Changing a minibinder against chloramphenicol 3-O-phosphotransferase

The target was chloramphenicol 3-O-phosphotransferase from Actinomycetes, an enzyme that inactivates chloramphenicol by phosphorylating it. Its site was a largely helical surface bordered by loops, mixing arginines and acidic residues with small and hydrophobic ones. The binder was a 64-residue minibinder that met it with two helices. All structures and binding outcomes here came from computational prediction, and none was measured in an assay.

Target sequence: MTGTVLLLAGPAGAGKSTLARRWCATRRLAAHVEVDAVWEMVRQGRVDPRDAHHPDQSRQWLAAVRATCALARSYADSGLDVVVDDVLRPSDARGVWEPELHGLPLRLVAVLPSLRACLERGAQRGKEVPEALVRLQYEASRRWESERQLDTTGQDVEESAAALVRLAEDPAAVWP

Starting binder sequence: QSKIDKLFEKLVEMYYKAEDFLDKLSSSGITKEVYAKLNPEYKKKIYKLLDEVIELEKEEEKKQ

Structure prediction before any mutation:
């Protein structure tokens, strides 16, 4: 019995990790796989993800995505539900993620609060994420189909978590 | 600020054009190898323009 794999997309500052943990708490057995944590496993020679000009950036990015998908597949094949959170570009989802996760029961929700909320949370992280990058990721996330977008603006965590559970079970979340 | 806004609009426009093109490749049966070659080139262009926006924002902060 294969577990459900939920891809949780959205810009920096959207609150994805908090919502991912809350979604897991509603399942009998669940794993939360963070792409950032997988990237951190590169202990020597790790490239800054934003350094797109570095000759090794694409290789490390692709390796991190494939490793993330392998973890998700392993847990799902073992009967755990899985949530993967990432700033997930729609073209990458179709070009890389979907092929790597082929055959799994996939769902995708894009968490997209207001731009202001994303910027405020981004600023609070200590390590500044450039405002222009948050703005770009916000614009990128608006490209997701509106029926799979979760607007958490003005909601507390309890409201947003409940909304995520409802949307993740909705036919609109089926991916692709 | 108008300059920063205009450059950012250009960045978003380029991002959307790249997304549309890459999605068409994925949908049309073009191989994964072609996607893997083209995706990094678009990322480089997008991040170059993003860096220009960031530098302009930093310069504006210095004036304040």
């Amino acid at each position: 019995m294969t577990g459900t794999v939920l891809l949780l997309a959205g810009p920096a500052g959207a609150g994805k990790s908090t919502l991912a943990r809350r979604w897991c708490a509603t399942r009998r057995l669940a794993a939360h796989v963070e792409v950032d944590a997988v990237w951190e496993m590169v202990r020597q020679g790790r490239v800054d993800p934003r350094d797109a000009h570095h000759p090794d950036q694409s290789r490390q990015w692709l390796a991190a995505v494939r490793a993330t998908c392998a973890l998700a597949r392993s847990y799902a094949d073992s009967g755990l539900d899985v949530v993967v959170d990432d700033v997930l570009r729609p073209s990458d989802a179709r070009g890389v993620w979907e092929p790597e996760l082929h055959g799994l029961p996939l769902r995708l929700v894009a968490v997209l609060p207001s731009l202001r909320a994303c910027l405020e949370r981004g600023a609070q992280r200590g390590k500044e994420v450039p405002e222009a990058l948050v703005r770009l990721q916000y614009e990128a996330s608006r490209r997701w189909e509106s029926e799979r977008q979760l607007d958490t603006t003005g909601q507390d965590v309890e409201e947003s978590a409940a909304a995520l559970v409802r949307l993740a079970e909705d036919p609109a979340a089926v991916w692709p | 600020q108008s300059k920063i806004d205009k450059l950012f609009e250009k960045l978003v426009e380029m991002y959307y054009k790249a997304e549309d093109f890459l999605d068409k490749l994925s949908s049309s049966g073009i191989t994964k190898e072609v996607y893997a070659k083209l995706n990094p080139e678009y990322k480089k262009k997008i991040y170059k323009l993003l860096d220009e926006v960031i530098e302009l924002e930093k310069e504006e902060e210095k004036k304040q």

Each mutant was made from the best design so far, called the template, and compared with it.

The first mutant was E19L. In the binder's first helix, E19 formed a salt bridge with target R89 and hydrogen bonds to the side chain and backbone of target S91. With E19L in place, the target was predicted to be engaged far worse than by the template. L19 lay against target A140 and R143 instead, and several neighboring contacts shifted. Leucine has neither charge nor hydrogen-bonding groups, so it probably left this polar patch unsatisfied.

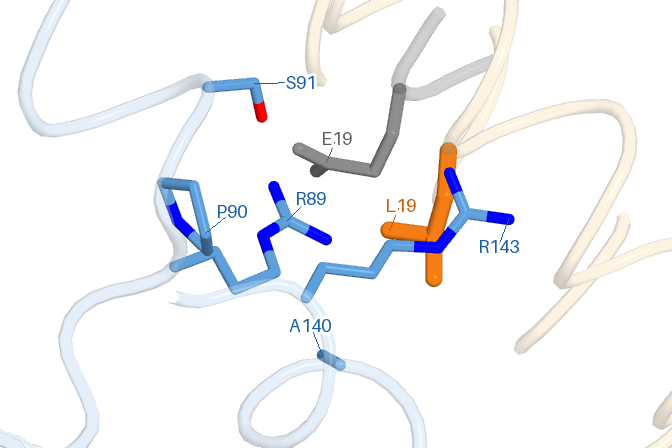
E19L near target R89, S91, A140 and R143, with the old side chain gray, the new one orange and target residues blue. Here and below, any dashes link polar atoms that lie close in one sampled model; the discussion ignores those that don't recur across predictions.

Next came F8M and Y15K, both in the first helix. F8 rested on target R135, L136 and E139, and Y15 on target R89, L136 and A140. The pair appeared to impair predicted binding severely. The mutant could not be placed reliably, so there were no new contacts to read. Losing both rings around target L136, or bringing a lysine near target R89, could have been responsible.

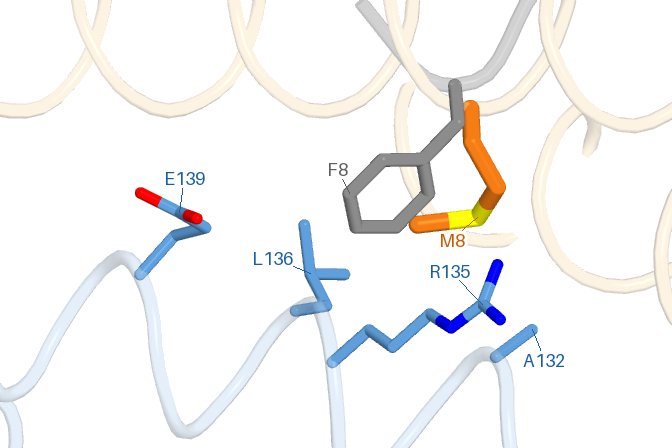
F8M with target A132, R135, L136 and E139.

Another mutant combined E19N with K44L. E19 held target R89 and S91, while K44, in the second helix, leaned on target H53. Once these changes were made, the modelled binder gripped the target more loosely than the template did. L44 still met H53, and N19 retained hydrogen bonding to S91 but lost the salt bridge and the backbone bond. The missing charge was a plausible cause, although K44L could have contributed.

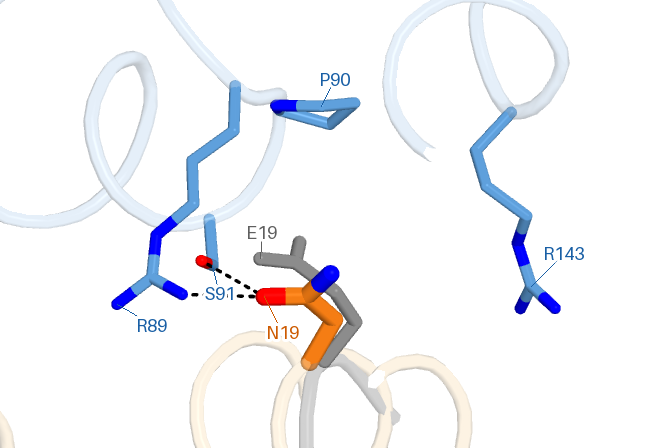
E19N with target R89, P90, S91 and R143.

Y16F removed a hydroxyl from the first helix. Y16 hydrogen-bonded to the side chain and backbone of target E139 and lay against target R143. For this mutant, the predicted strength of binding stayed about the same. F16 touched target E139, A140 and R143 without hydrogen bonds, suggesting that those bonds added little. The template was kept.

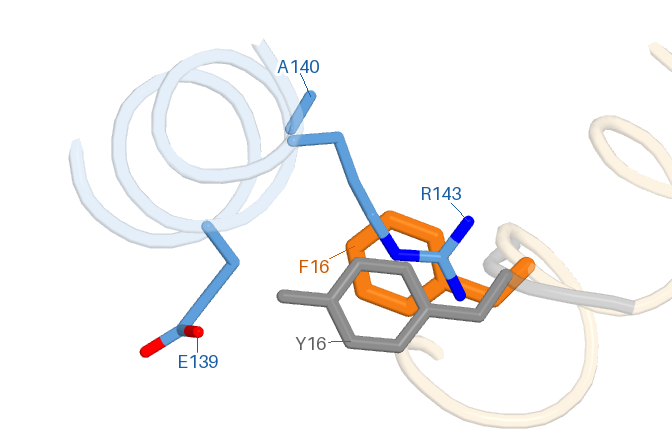
Y16F with target E139, A140 and R143.

N39R changed a second-helix residue that hydrogen-bonded to target R89 and D92. With N39R in place, the target was predicted to be engaged better than by the template. R39 formed a salt bridge with D92 and lay against target W61, while binder K32 gained contact with target V96 and E100. A long cationic side chain could reach both the acid and the aromatic ring, which apparently outweighed sitting near the positive R89. This mutant became the template.

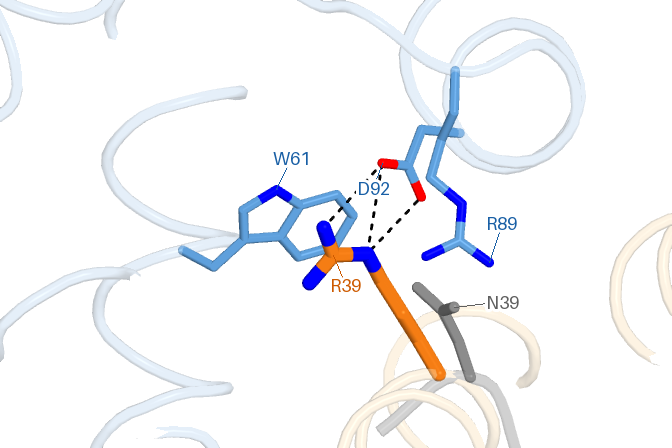
N39R with target W61, R89 and D92.

K44H and E57W were then tried together in the second helix. K44 touched target H53, and E57 by now only grazed target A132. These changes appeared to impair predicted binding greatly. H44 stayed on H53, and W57 spread over target E131, A132 and R135, while binder V53 lost its contact with A132. The tryptophan may have crowded its neighbor, but the two changes were not separated.

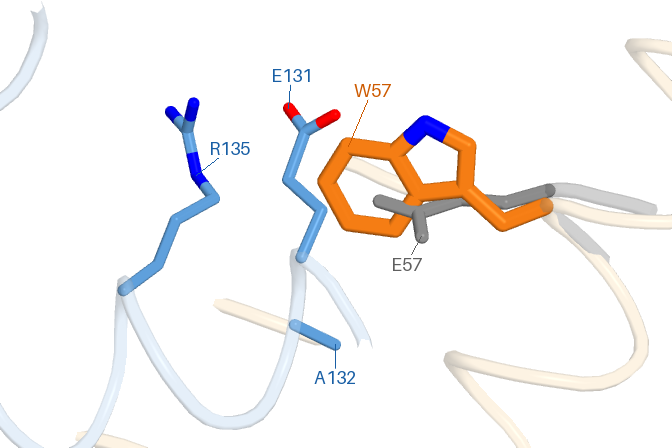
E57W with target E131, A132 and R135.

F8Y and L50F enlarged a residue in each helix. F8 sat on target R135 and L136, and L50 on target A132 and L133. Once both changes were made, the modelled grip was far looser than the template's. Y8 moved off L136 toward target E131 and A132, and F50 reached L136. Farther along, binder Y16 and E19 lost hydrogen bonds to the target backbone. The added bulk may have displaced the first helix, though neither change could be blamed alone.

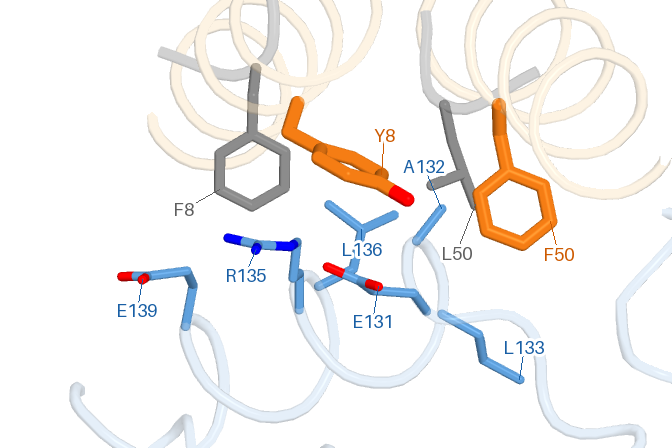
F8Y and L50F with target E131, A132, L133, R135, L136 and E139.

The next mutant paired E19L with K32L. E19 still bound target R89 and S91, while K32, in the second helix, touched target V96 and P99 and formed a salt bridge with target E100. For this mutant, the predicted strength of binding shrank sharply. L19 again turned to target A140 and R143, and L32 met target L62, V96 and E100 without a salt bridge. E19L had been very costly alone, so little could be inferred about K32L.

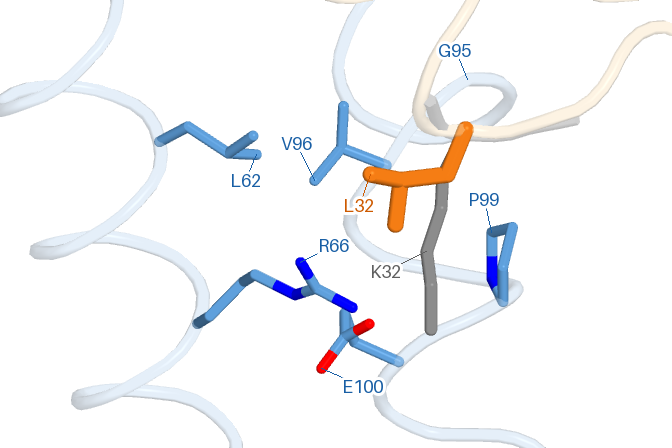
K32L with target L62, R66, G95, V96, P99 and E100.

L11K and R39Y altered both helices. L11 lay against target L136, and R39 against target W61 and D92. With these changes in place, the target was predicted to be engaged far worse than by the template. No dependable binding arrangement emerged. A charge introduced at a hydrophobic contact and the removal of the salt bridge to D92 were both reasonable suspects.

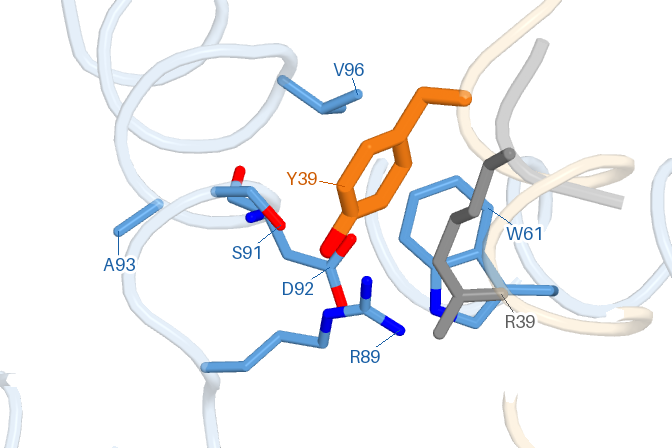
R39Y, laid onto the earlier design's pose, with target W61, R89, S91, D92 and V96.

L22S was combined with K43W. In the first helix, L22 touched target S91; in the second, K43 hydrogen-bonded to the backbone of target P49 and rested on target A52. The combination appeared to impair predicted binding severely. S22 hardly reached S91, and W43 traded the P49 and A52 contacts for target R89. Either the lost loop contacts or the smaller, less helix-favoring serine might have mattered.

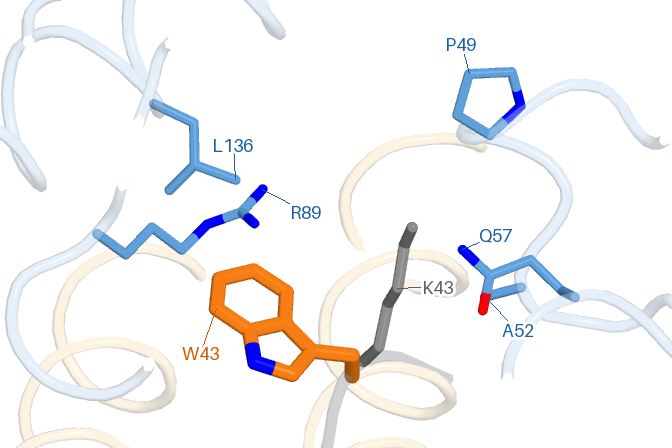
K43W with target P49, A52, Q57, R89 and L136.

E19D shortened the acid that bound target R89 and S91. Once it was made, the modelled binder gripped the target about as tightly as the template did. D19 kept the hydrogen bonds to S91 and formed its salt bridge with target R143 instead. Set beside leucine and asparagine, this suggested that a negative charge between the arginines mattered more than side-chain length. The template was unchanged.

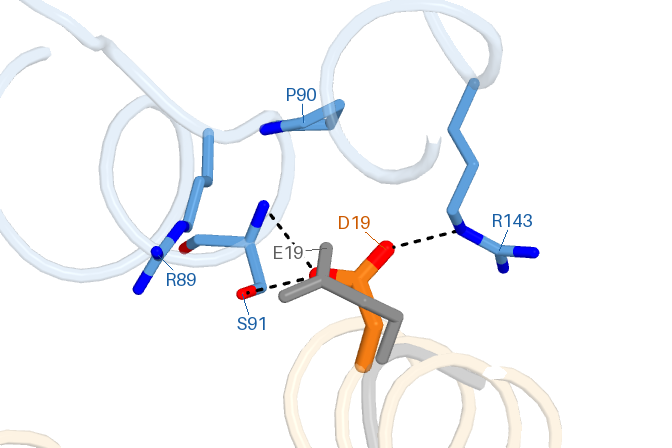
E19D with target R89, P90, S91 and R143.

K44R and I46V were conservative changes in the second helix, where K44 touched target H53 and I46 just brushed target L136. For this mutant, the predicted strength of binding held steady. R44 and V46 made much the same contacts, as might be expected from such similar chemistry. Neither was carried forward.

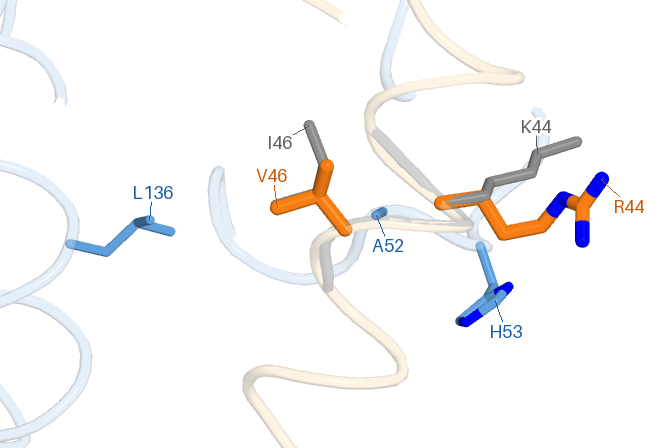
K44R and I46V with target A52, H53 and L136.

K48S changed a second-helix residue with no consistent target contact. With it in place, the target was predicted to be engaged about as well as by the template. S48 gained a hydrogen bond to target H53, but such a bond at the rim may do little more than replace one to water. The change was not kept.

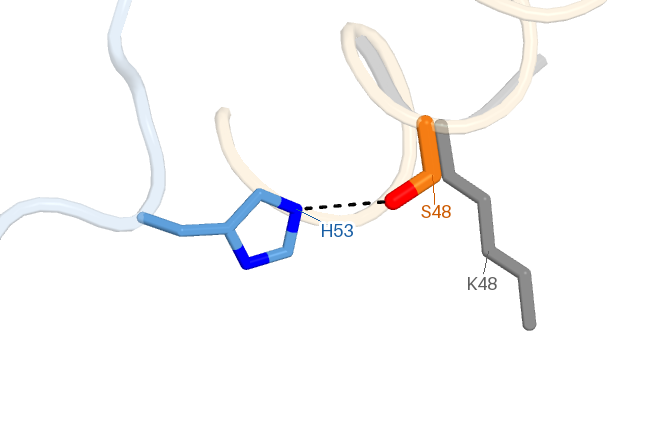
K48S with target H53.

Y35F removed a hydroxyl from the second helix. Y35 hydrogen-bonded to the side chains and backbone of target S91 and D92, and its ring covered target G95 and V96. The change appeared to impair predicted binding. F35 kept the ring contacts but none of the hydrogen bonds, and a new salt bridge between binder E33 and target R66 did not compensate. Unlike the hydroxyl of binder Y16, this one seemed to matter.

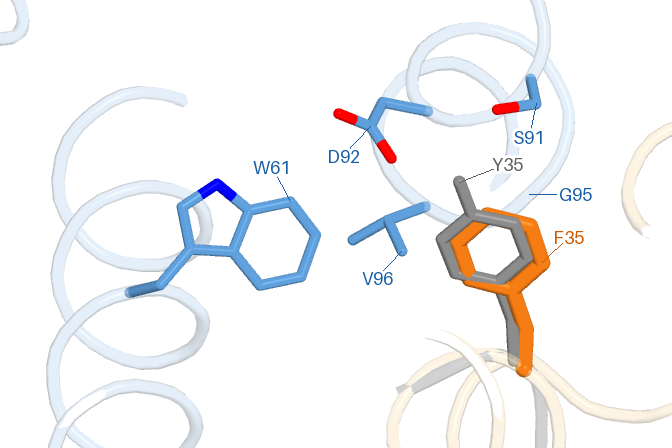
Y35F with target W61, S91, D92, G95 and V96.

Y35S came with P40N, also in the second helix. Y35 lay across target S91, D92, G95 and V96, and P40 touched target S58. Once these changes were made, the modelled grip was looser than the template's. N40 still met S58, but S35 had no lasting target contact. Serine was probably too short to put its hydroxyl where tyrosine's had been, although P40N might have shared the cost.

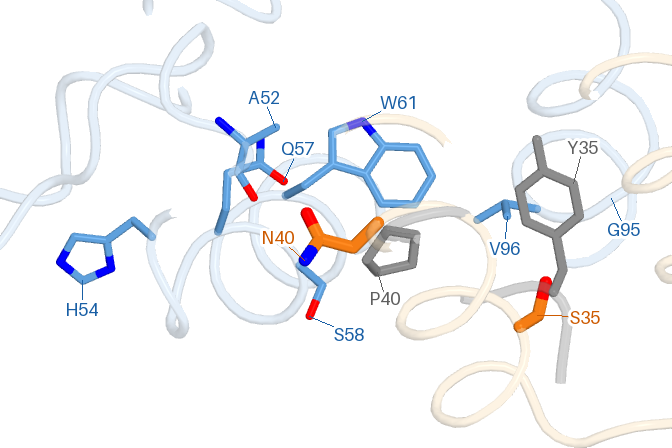
Y35S and P40N with target Q57, S58, W61, G95 and V96.

Y16F was tried again, now on the template carrying R39, where Y16 still hydrogen-bonded to target E139 and touched target R143. For this mutant, the predicted strength of binding was essentially unchanged. F16 again met target E139, A140 and R143, supporting the inference that the hydroxyl was dispensable. The template kept its tyrosine.

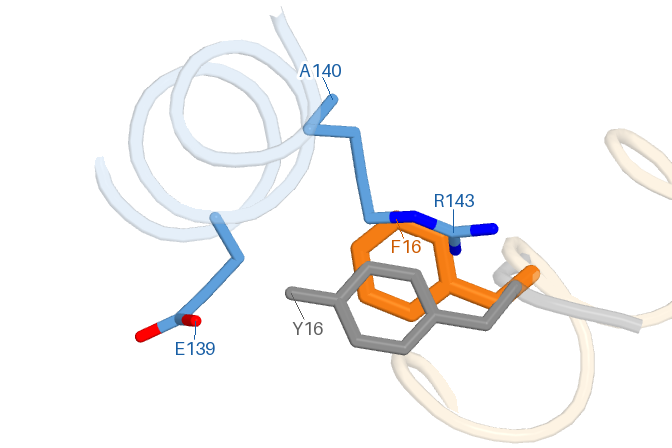
Y16F with target E139, A140 and R143.

E19D was then paired with D23I, one turn along the first helix. E19 bound target R89 and S91, and D23 formed a salt bridge with target R94. With both changes in place, the target was predicted to be engaged better than by the template. D19 now bridged both target R89 and R143 while holding S91, and I23 left R94 to rest on target P90 and S91. Because E19D alone had been neutral, the gain seemed to need D23I, either for its nonpolar contact or through cooperation with D19. This mutant became the template.

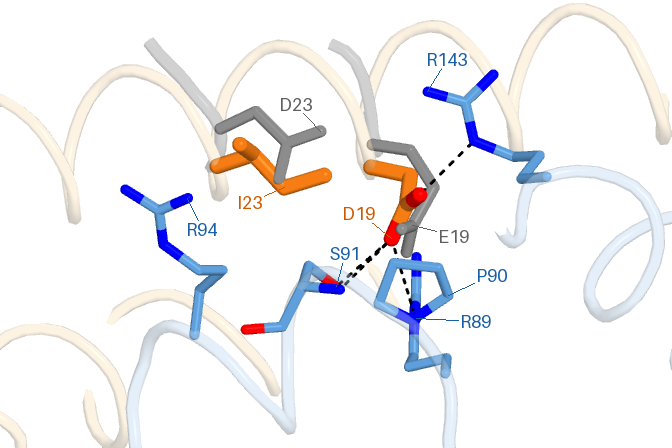
E19D and D23I with target R89, P90, S91, R94 and R143.

Y16N replaced the ring that lay against target E139 and R143 and hydrogen-bonded to E139. It appeared to have no appreciable effect on predicted binding. N16 gave up E139 and hydrogen-bonded to R143, so even the ring seemed replaceable here. The change was not adopted.

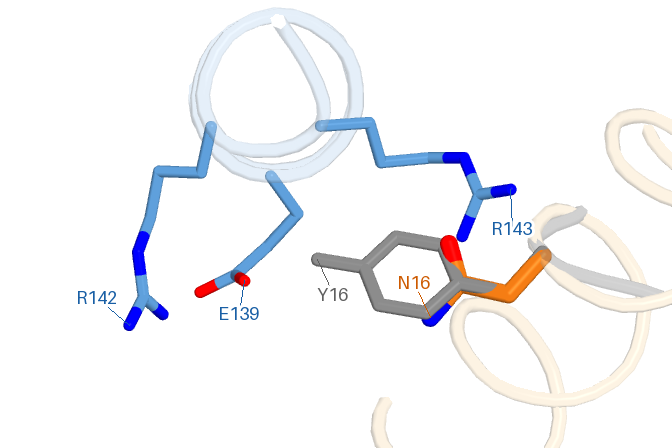
Y16N with target E139, R142 and R143.

The best design overall carried E19D, D23I and N39R. It was predicted to bind far better than the starting binder, with a confidently modelled interface.

Final binder sequence: QSKIDKLFEKLVEMYYKADDFLIKLSSSGITKEVYAKLRPEYKKKIYKLLDEVIELEKEEEKKQ

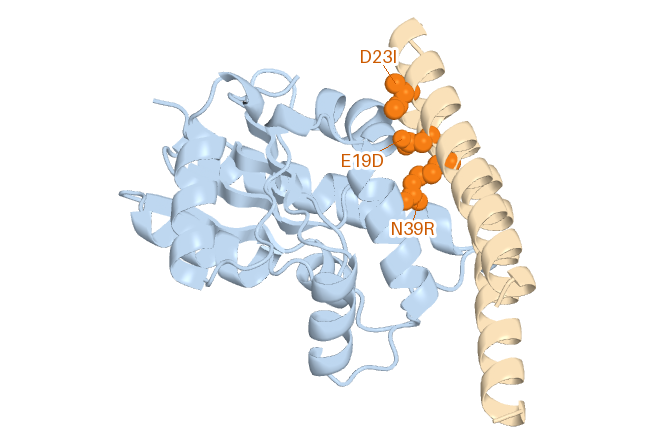
The whole final complex, with the target pale blue, the binder pale orange and side chains that differ from the start as orange spheres.

The predictions favored a binder that surrounded target R89 through D92 with matching polar groups. That meant an acid at binder position 19 for target R89, S91 and R143, a tyrosine at 35 whose hydroxyl reached target S91 and D92, and an arginine at 39 for target D92 and W61. Isoleucine at binder position 23, against target P90, was favored alongside D19. The predictions also favored retaining binder F8, L11, Y15 and L50 around target A132, L133 and L136, and binder L22 and K43, although these were changed only in pairs.

Binder position 16 tolerated phenylalanine or asparagine, and positions 44, 46 and 48 accepted R, V and S, respectively. The changes to avoid, by these predictions, were removing the charge at 19 or the tyrosine hydroxyl at 35 and, less certainly, placing lysine near target L136 or bulkier aromatics near target A132.